# Substitutions in a minibinder against a prephenate/arogenate dehydrogenase domain

A proline stood out as the only loop residue in an otherwise helical site, where hydrophobic side chains lay among charged ones. The site belonged to a prephenate/arogenate dehydrogenase domain-containing protein from Candidatus Pacearchaeota, the target of a 75-residue minibinder. Nothing was measured in a lab: the structures were predicted, and each effect was judged from a computed score for the interface.

Target sequence: MKIGIIGFGNFGKFMASHLKNKSYIIVTDIIDKKEEAEQIGVEFGSLEEVLKQKIIILSVEMENLRDTLHSIKDKISPGTLVLDVCSLKLFSSKLMEDLLPKNIEIIGTHPLFGPQSAKDLIEGMKIAICNIRSNKIDDVKIFCESLGLDVIICSPEEHDRQMAVSQSLTHFIGHVAKNIDLCRVDLSTKTFDDLMNVIEIMKNDTPALFENMQTMNPFAKNMRSIFVDETIKLNKRLSHLST

Starting binder: MEALKEDFSEIMIERLDLDEEEFREKFDEFLEFYEENRGLSPEDIVERFFDENPDVASDPNAFNMFYMFLVVFLR

Backbone model:
């Protein structure tokens, strides 16, 4: 089985380094990254060469997804399976469904891990897969399980509802902690050290990534509003105890 | 759903750094445009609206947010 990857940035490289153990991988990027691909042990090719593959993974930034889809939609062979790895499933799933020809199979994915949280091992990490329009959902599930991943099949809406809690709220809290310059100290509990580990993961959040998880997930604002309201309420109650 | 719809509209104003009154007038025009063009794909509708309204299209995030509103709340 040969898999084409469009986009060879930080996540694309991470993904390719794990997929190469189970499949032949060819990658492309608008920037020439042949040396980087060789160091990982995957083939670097042209967009045209990647588009000949029967399985194509889109590993581009959310902001570039529309333009990427426009550039490839008329060049993909009928019956090709296209997958994405965007962290927001309602947006990416709808956009792929709108722009890709009806004869292209589509499965949305979101690995719930990355190079910062997974390091060298992905076994036991979770991946969401959303069947948009394909008869290959079970094949994709089996392939992901062969990598040691825990597969969760859900709708794009159910994905985004849960991510509003588990990702959007988590990153909001971490950014508040970052903005108050919370730092490691020697006199720390395990609980504090675990908090600092969460905050440090977010050092790889670009402003766009953070803004997208807070604003392009339609369920995220409600979750953070609840947190803010409870913070204010708790602080007010504690202030009254001193009087 | 109506609370989520208003929440997303407020997010659009804030993220796109828009004047609220100008945004709501333009957004009402968008909703009318959508109603007149329901036979087109969501992506086509937003693209054509932005072609006719270049001031809105000047923000690279605006397209994605109008598209998201359409596919989540109007379909």
């Amino acid at each position: 089985m040969k898999i084409g990857i469009i986009g060879f940035g930080n996540f694309g490289k991470f993904m390719a380094s794990h997929l190469k153990n189970k499949s032949y991988i060819i990658v492309t990027d608008i920037i020439d990254k042949k040396e980087e691909a060789e160091q990982i042990g995957v083939e670097f090719g042209s967009l045209e060469e990647v588009l000949k593959q029967k399985i194509i993974i889109l590993s581009v930034e959310m902001e570039n997804l529309r333009d990427t889809l426009h550039s490839i939609k008329d060049k993909i062979s009928p019956g090709t399976l296209v997958l994405d790895v965007c962290s927001l499933k309602l947006f990416s799933s709808k956009l792929m469904e709108d722009l890709l020809p009806k004869n292209i199979e589509i499965i949305g994915t979101h690995p719930l891990f990355g190079p910062q949280s997974a390091k060298d091992l992905i076994e036991g990490m979770k991946i969401a897969i959303c069947n948009i329009r394909s008869n290959k959902i079970d094949d994709v599930k089996i392939f992901c399980e062969s990598l040691g991943l825990d597969v969760i099949i859900c709708s794009p809406e159910e994905h985004d509802r849960q991510m509003a809690v588990s990702q959007s709220l988590t990153h909001f809290i971490g950014h508040v902690a970052k903005n108050i310059d919370l730092c490691r100290v020697d006199l720390s509990t395990k609980t504090f050290d675990d908090l600092m580990n969460v905050i440090e993961i977010m050092k790889n959040d670009t402003p766009a990534l953070f803004e997208n998880m807070q604003t392009m997930n339609p369920f995220a604002k409600n979750m953070r509003s609840i947190f803010v309201d409870e913070t204010i309420k708790l602080n007010k109650r504690l202030s009254h105890l001193s009087t | 759903m109506e609370a989520l719809k208003e929440d997303f509209s407020e997010i659009m104003i804030e993220r796109l750094d828009l004047d609220e009154e100008e945004f709501r007038e333009k957004f009402d025009e968008f909703l009318e445009f959508y109603e007149e063009n329901r036979g087109l794909s969501p992506e086509d509708i937003v693209e054509r609206f932005f072609d006719e309204n270049p001031d809105v299209a000047s923000d690279p995030n605006a397209f994605n947010m109008f598209y998201m509103f359409l596919v989540v709340f109007l379909r």

Every substitution was made in the binder, and each step was compared with the baseline, the best design up to then.

## Step 1: I11V and S41T

Ile11, in the binder's helix 1, packed against target Thr215 and Lys221, while Ser41, in a loop, had no steady partner. Predicted binding was improved, and this design became the baseline. Val11 kept both contacts, Thr41 grazed target Asp98, and binder Glu43 also settled against Asp98. Slightly closer seating may explain the gain.

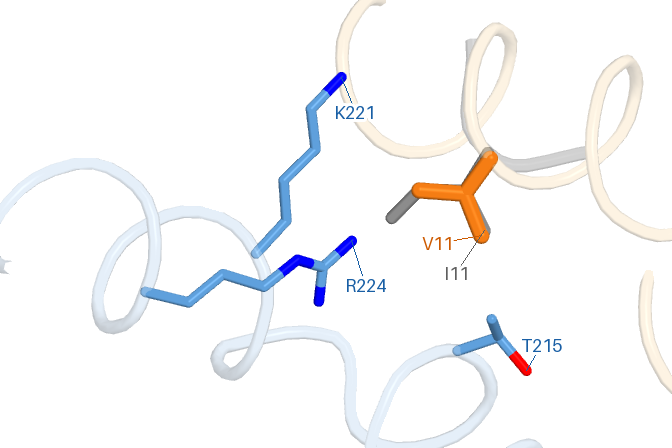
I11V beside target Thr215, Lys221 and Arg224, with the old side chain gray, the new one orange and target residues blue. Only one of the repeated predictions is pictured each time, with dashes for its possible hydrogen bonds; the text counts only contacts that most of the models share.

## Step 2: D7S, E10K, E43K and Y67E

Asp7 lay against target Lys221, and Glu10 formed a salt bridge with it. Glu43, in helix 3, paired with target Arg66 and contacted His70, Asp98 and Leu99. Tyr67, in helix 5, packed against target Phe91, Lys94 and Leu95, hydrogen-bonding to Asp98 and the Lys94 and Leu95 backbone.

The variant was predicted to bind far worse, with no reliable placement. Two new lysines facing positive partners and the missing aromatic ring could each have contributed.

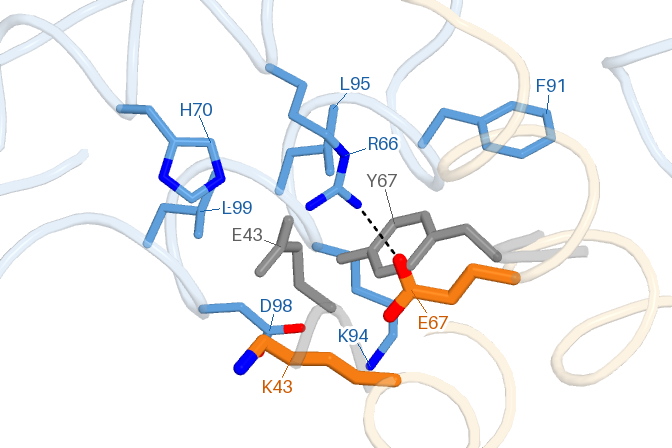
Y67E and E43K with target Arg66, His70, Phe91, Lys94, Leu95, Asp98 and Leu99.

## Step 3: F8E, F63L, V71Y and F73S

Phe8 brushed target Thr215, while Phe63, Val71 and Phe73 rested on target Arg66, Lys94 and Pro218, respectively. The result was far inferior by the score, and its position on the target was uncertain. Removing three phenylalanines may have weakened the binder's own core as well as the interface.

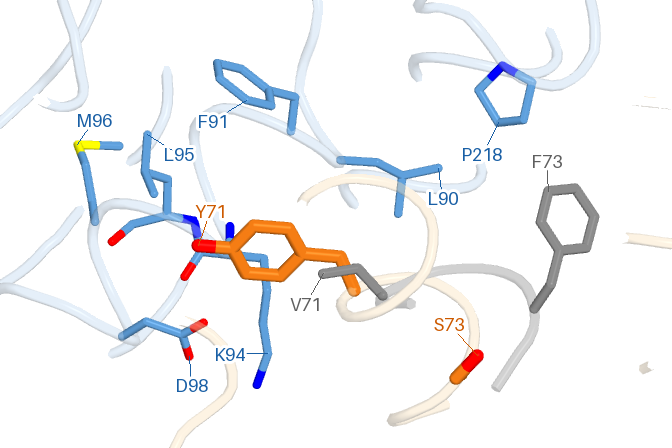
V71Y and F73S, overlaid on the baseline pose, near target Leu90, Phe91, Lys94, Leu95 and Pro218.

## Step 4: D7Y, F63E, M68L and V71Y

Met68 lay across target Leu90, Phe91, Met216 and Pro218, while Asp7, Phe63 and Val71 met target Lys221, Arg66 and Lys94. Predicted binding was sharply reduced, leaving no trustworthy pose. Tyr71, shared with step 3, may have been too bulky, although any of the other substitutions could have been responsible.

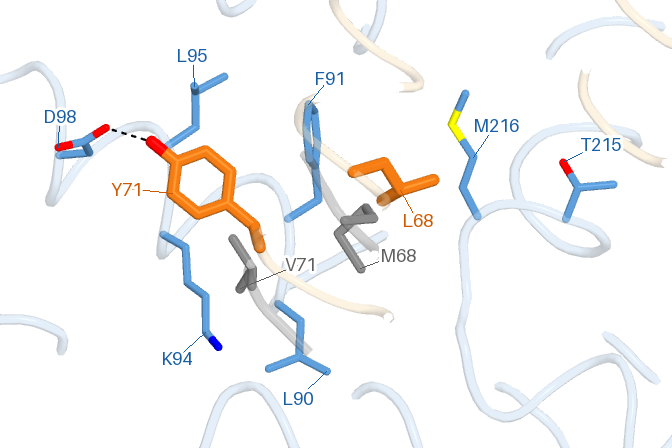
M68L and V71Y among target Leu90, Phe91, Lys94, Leu95 and Met216.

## Step 5: R15I, E43D, V71S and F73Y

Arg15 hydrogen-bonded to target Asn212 and Thr215 and packed on Glu211 and Thr215. Glu43 reached from target Arg66 to Leu99, Val71 touched Lys94, and Phe73 touched Pro218.

The set was predicted to be harmful. Ile15 kept only the Thr215 packing, and Asp43 held its salt bridge but lost Asp98. Ser71 and Tyr73 retained their partners. Lost hydrogen bonds were a plausible cost, since isoleucine has no polar group to replace arginine's.

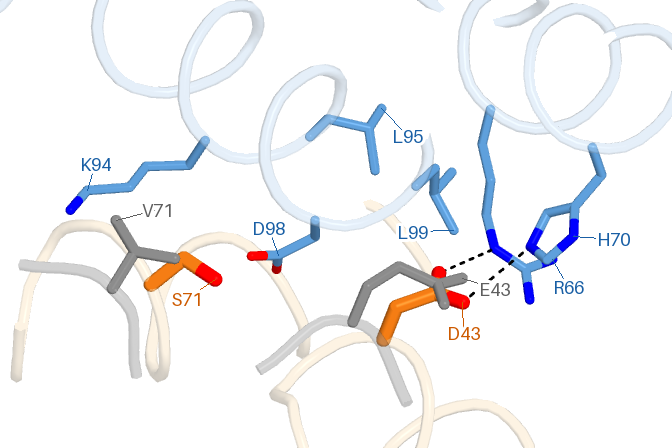
E43D and V71S with target Arg66, His70, Lys94, Asp98 and Leu99.

## Step 6: D7S, E10Y, F63M and Y67E

Asp7 and Glu10 both met target Lys221, Phe63 leaned on target Arg66, and Tyr67 covered Phe91, Lys94 and Leu95. This combination was predicted to bind much worse and could not be placed with confidence. Like step 2, it removed two acids and the tyrosine together, so their effects remained entangled.

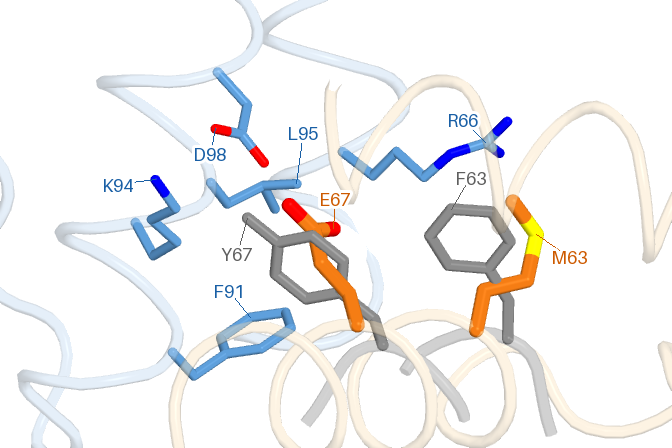
Y67E and F63M, overlaid on the baseline pose, with target Arg66, Phe91, Lys94, Leu95 and Asp98.

## Step 7: Y67E and F73W

Tyr67 supplied packing and hydrogen bonds around target Lys94 and Leu95, and Phe73 sat against target Pro218. Predicted binding was greatly reduced. Trp73 still met Pro218. Glu67 touched Phe91 and paired with target Arg66 but abandoned Lys94, Leu95 and Asp98. The new salt bridge was probably poor compensation for a well-fitted ring.

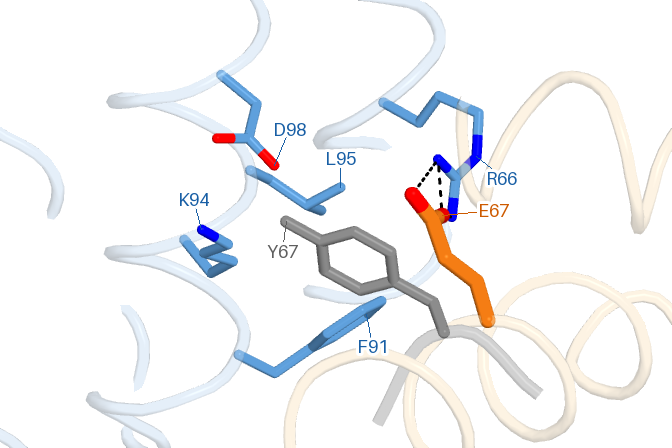
Y67E with target Arg66, Phe91, Lys94, Leu95 and Asp98.

## Step 8: E47D and F73D

Glu47, in helix 3, formed a salt bridge with target Arg66, and Phe73 packed on target Pro218. The pair proved far inferior by the score. Asp47 preserved the bridge, Asp73 only skimmed Pro218, and binder Glu10 lost its pairing with target Lys221. A charge at a hydrophobic position may have disturbed the binder's packing.

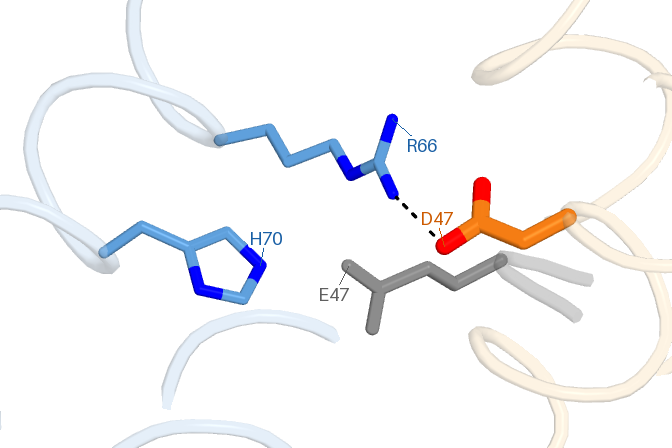
E47D beside target Arg66 and His70.

## Step 9: D7N, F8L, R15N and T41A

Asp7 contacted target Lys221, and Arg15 hydrogen-bonded to target Asn212 and Thr215. Phe8 and Thr41 made glancing contact with target Thr215 and Asp98. The substitutions were predicted to be very harmful, and no dependable pose emerged. Asparagine may have been too short to stand in for Arg15, though its effect was not isolated.

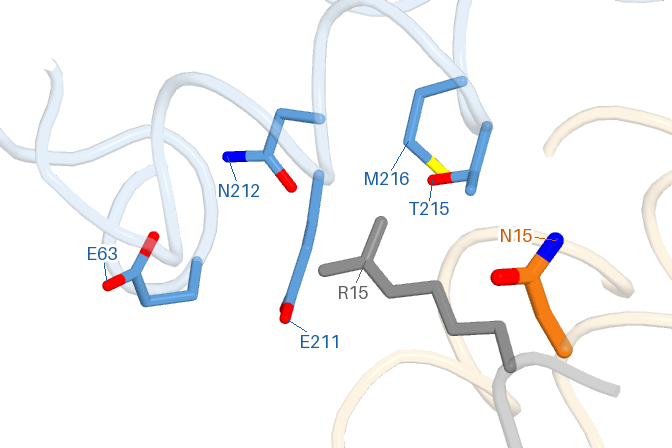
R15N near target Glu63, Glu211, Asn212, Thr215 and Met216.

## Step 10: T41Y and Y67D

Thr41 sat at the edge of target Asp98, to which Tyr67 hydrogen-bonded while covering Phe91, Lys94 and Leu95. The design was predicted to bind far worse, its placement unresolved. Aspartate at 67 would bring a short, charged side chain to a hydrophobic patch and close to another acid, a likely mismatch.

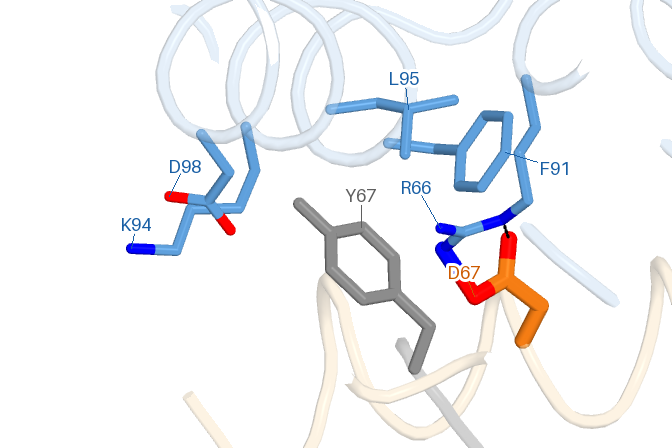
Y67D with target Arg66, Phe91, Lys94, Leu95 and Asp98.

## Step 11: L4D and E43V

Leu4 had no steady contact in the baseline. Glu43 bonded to target Arg66 and His70, packed on Asp98 and Leu99, and made a backbone hydrogen bond with Asp98.

Predicted binding was improved, and both substitutions were carried forward. Val43 gave up Arg66 and His70 but kept the rest, while binder Glu47 engaged those two residues. Asp4 grazed target Pro218, and binder Met1 reached target Arg161, Phe219 and Met223. Valine may have suited the Leu99 surface, though the amino-terminal contacts could equally explain the gain.

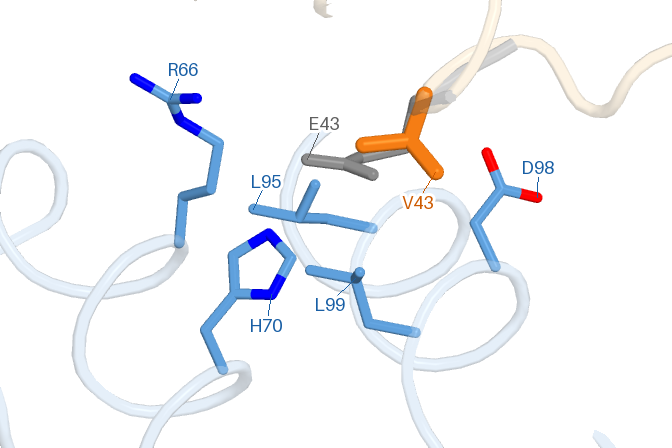
E43V with target Arg66, His70, Leu95, Asp98 and Leu99.

## Step 12: F50L and M68I

Phe50, in helix 3, had no steady target partner, whereas Met68 touched target Leu90, Phe91, Met216 and Pro218. Predicted binding was essentially unchanged, so the baseline stayed. Leu50 remained off the interface, and Ile68 kept all but Leu90, suggesting that a branched hydrophobic residue could serve there.

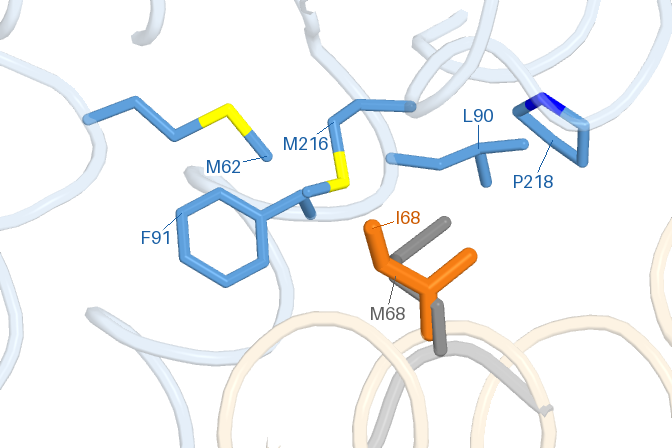
M68I among target Met62, Leu90, Phe91, Met216 and Pro218.

## Step 13: D4E and E47K

Asp4 lightly touched target Pro218, and Glu47 held target Arg66 and His70 through a salt bridge and a hydrogen bond. The variant was inferior by the score. Glu4 paired with target Arg161 and packed on Phe219, but Lys47 found no steady partner. Reversing the charge beside Arg66 probably mattered, particularly with the acid at 43 already gone.

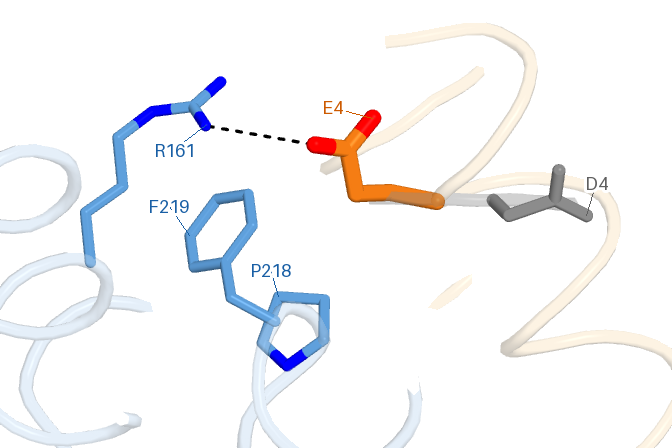
D4E with target Arg161, Pro218 and Phe219.

## Step 14: A3S and V72I

Ala3 packed on target Pro218 and Phe219, and Val72 also met Pro218. The pair was predicted to bind worse. Ile72 kept its contact, Ser3 had no steady one, and binder Met1 lost target Arg161, Phe219 and Met223. The contacts did not settle whether amino-terminal loosening or extra bulk at 72 was responsible.

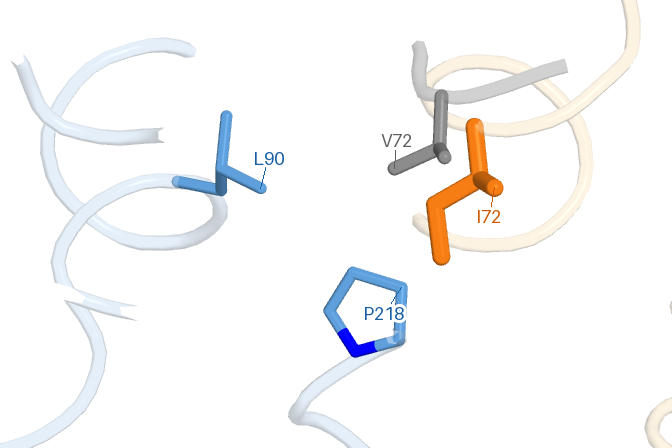
V72I beside target Leu90 and Pro218.

## Step 15: V11P, F63L, N64A and M68L

Val11 lay against target Thr215 and Lys221, Phe63 against Arg66, and Asn64 and Met68 against Phe91, with Met68 also reaching Leu90, Met216 and Pro218. Predicted binding was severely reduced, and the pose was unreliable. Proline lacks the backbone hydrogen that a helix needs and may have distorted helix 1, alongside any damage in helix 5.

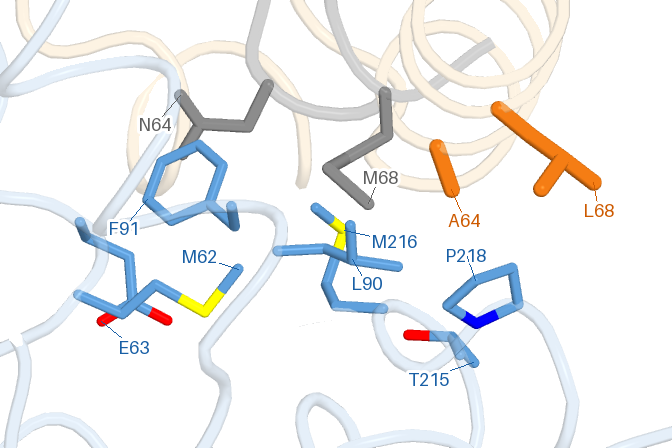
M68L and N64A, overlaid on the baseline pose, near target Leu90, Phe91, Met216 and Pro218.

## Step 16: A3N and Y67I

Ala3 rested on target Pro218 and Phe219, while Tyr67 both packed and hydrogen-bonded around target Lys94, Leu95 and Asp98. The change was predicted to be strongly harmful, with no convincing placement. Isoleucine offers neither a flat ring nor a hydroxyl, so hydrophobicity alone seemed insufficient at 67, although Asn3 may have contributed.

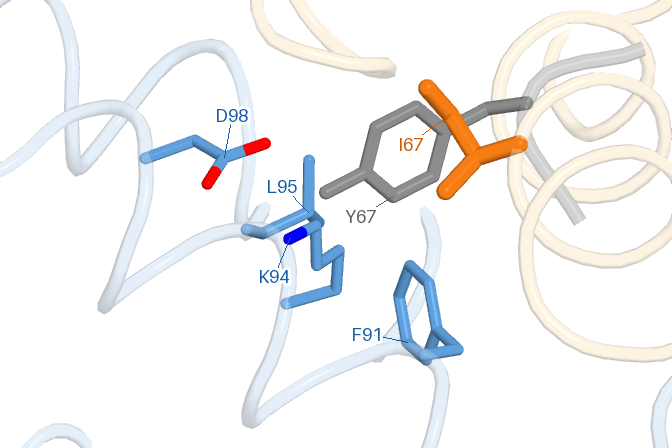
Y67I with target Phe91, Lys94, Leu95 and Asp98.

## Step 17: A3S, P42S, N64D and M68I

Ala3 touched target Pro218 and Phe219, Pro42 touched Asp98, and Asn64 touched Phe91. Met68 spanned target Leu90, Phe91, Met216 and Pro218.

The design was superior by the score and became the baseline. Ser3 and Ser42 brushed target Asn222 and Asp98, Asp64 kept Phe91, and Ile68 lost only Leu90. Binder Met1 let go, while Asp4 and Glu14 gained salt bridges to target Arg161 and Lys221. Those bridges had also appeared in step 12 without benefit, so the contacts left this gain unexplained.

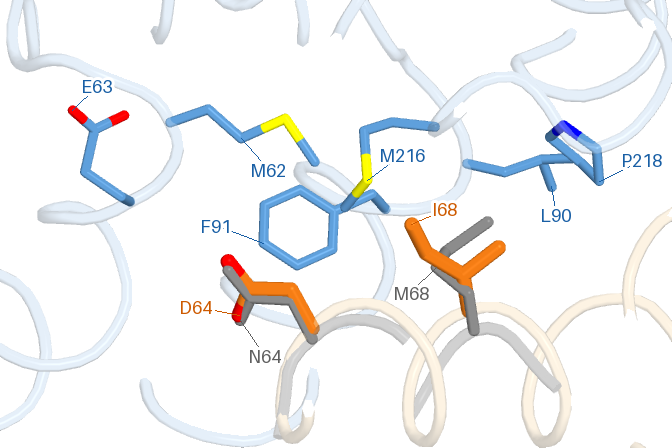
M68I and N64D with target Met62, Glu63, Leu90, Phe91, Met216 and Pro218.

## Step 18: M65H and Y67F

Met65 packed on target Met216, and Tyr67 hydrogen-bonded to target Lys94, Leu95 and Asp98 while covering Phe91. Predicted binding was reduced. His65 kept Met216 and added a hydrogen bond to the target's Thr215 backbone, while binder Arg15 lost its own to Thr215. Phe67 preserved the packing but none of the hydrogen bonds, making the missing hydroxyl a likely cost.

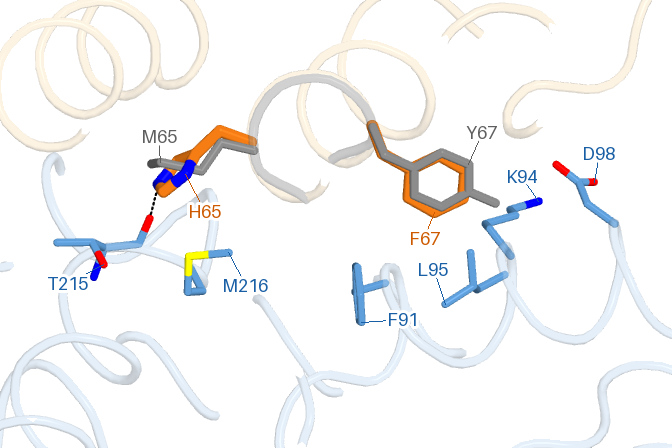
Y67F and M65H with target Phe91, Lys94, Leu95, Asp98, Thr215 and Met216.

## The best design and what the target wants

The step 17 design was the best overall, with a confidently modelled interface, and was predicted to bind far better than the start. It carried A3S, L4D, I11V, S41T, P42S, E43V, N64D and M68I.

Final binder: MESDKEDFSEVMIERLDLDEEEFREKFDEFLEFYEENRGLTSVDIVERFFDENPDVASDPNAFDMFYIFLVVFLR

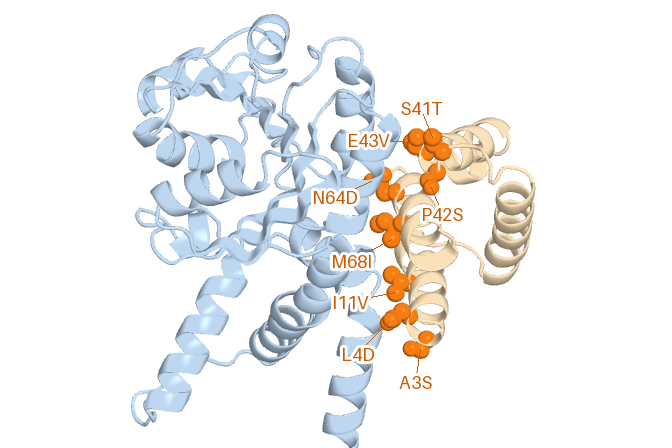
The final complex, with the target pale blue, the binder pale orange and side chains that differ from the start as orange spheres.

The predictions favored a hydrophobic face on helix 5, centered on Tyr67, with its ring against target Phe91, Lys94 and Leu95 and its hydroxyl available for hydrogen bonding. Every variant replacing it scored lower, though none changed it alone. Methionine or isoleucine suited position 68, against target Phe91, Met216 and Pro218, supported by Phe63, Met65, Val71, Val72 and Phe73.

Around that face, the predictions favored acids opposite positive charges: Asp4 at target Arg161, Glu10 and Glu14 at Lys221, and Glu47 at Arg66. They also favored Arg15 hydrogen-bonding to target Asn212 and Thr215, with compact valines at 11 and 43 packing on Thr215 and Leu99. On the evidence of these combined substitutions, the features to avoid were lysines facing the target's basic residues, acids at 67 or 73, a large ring at 71 and proline within helix 1.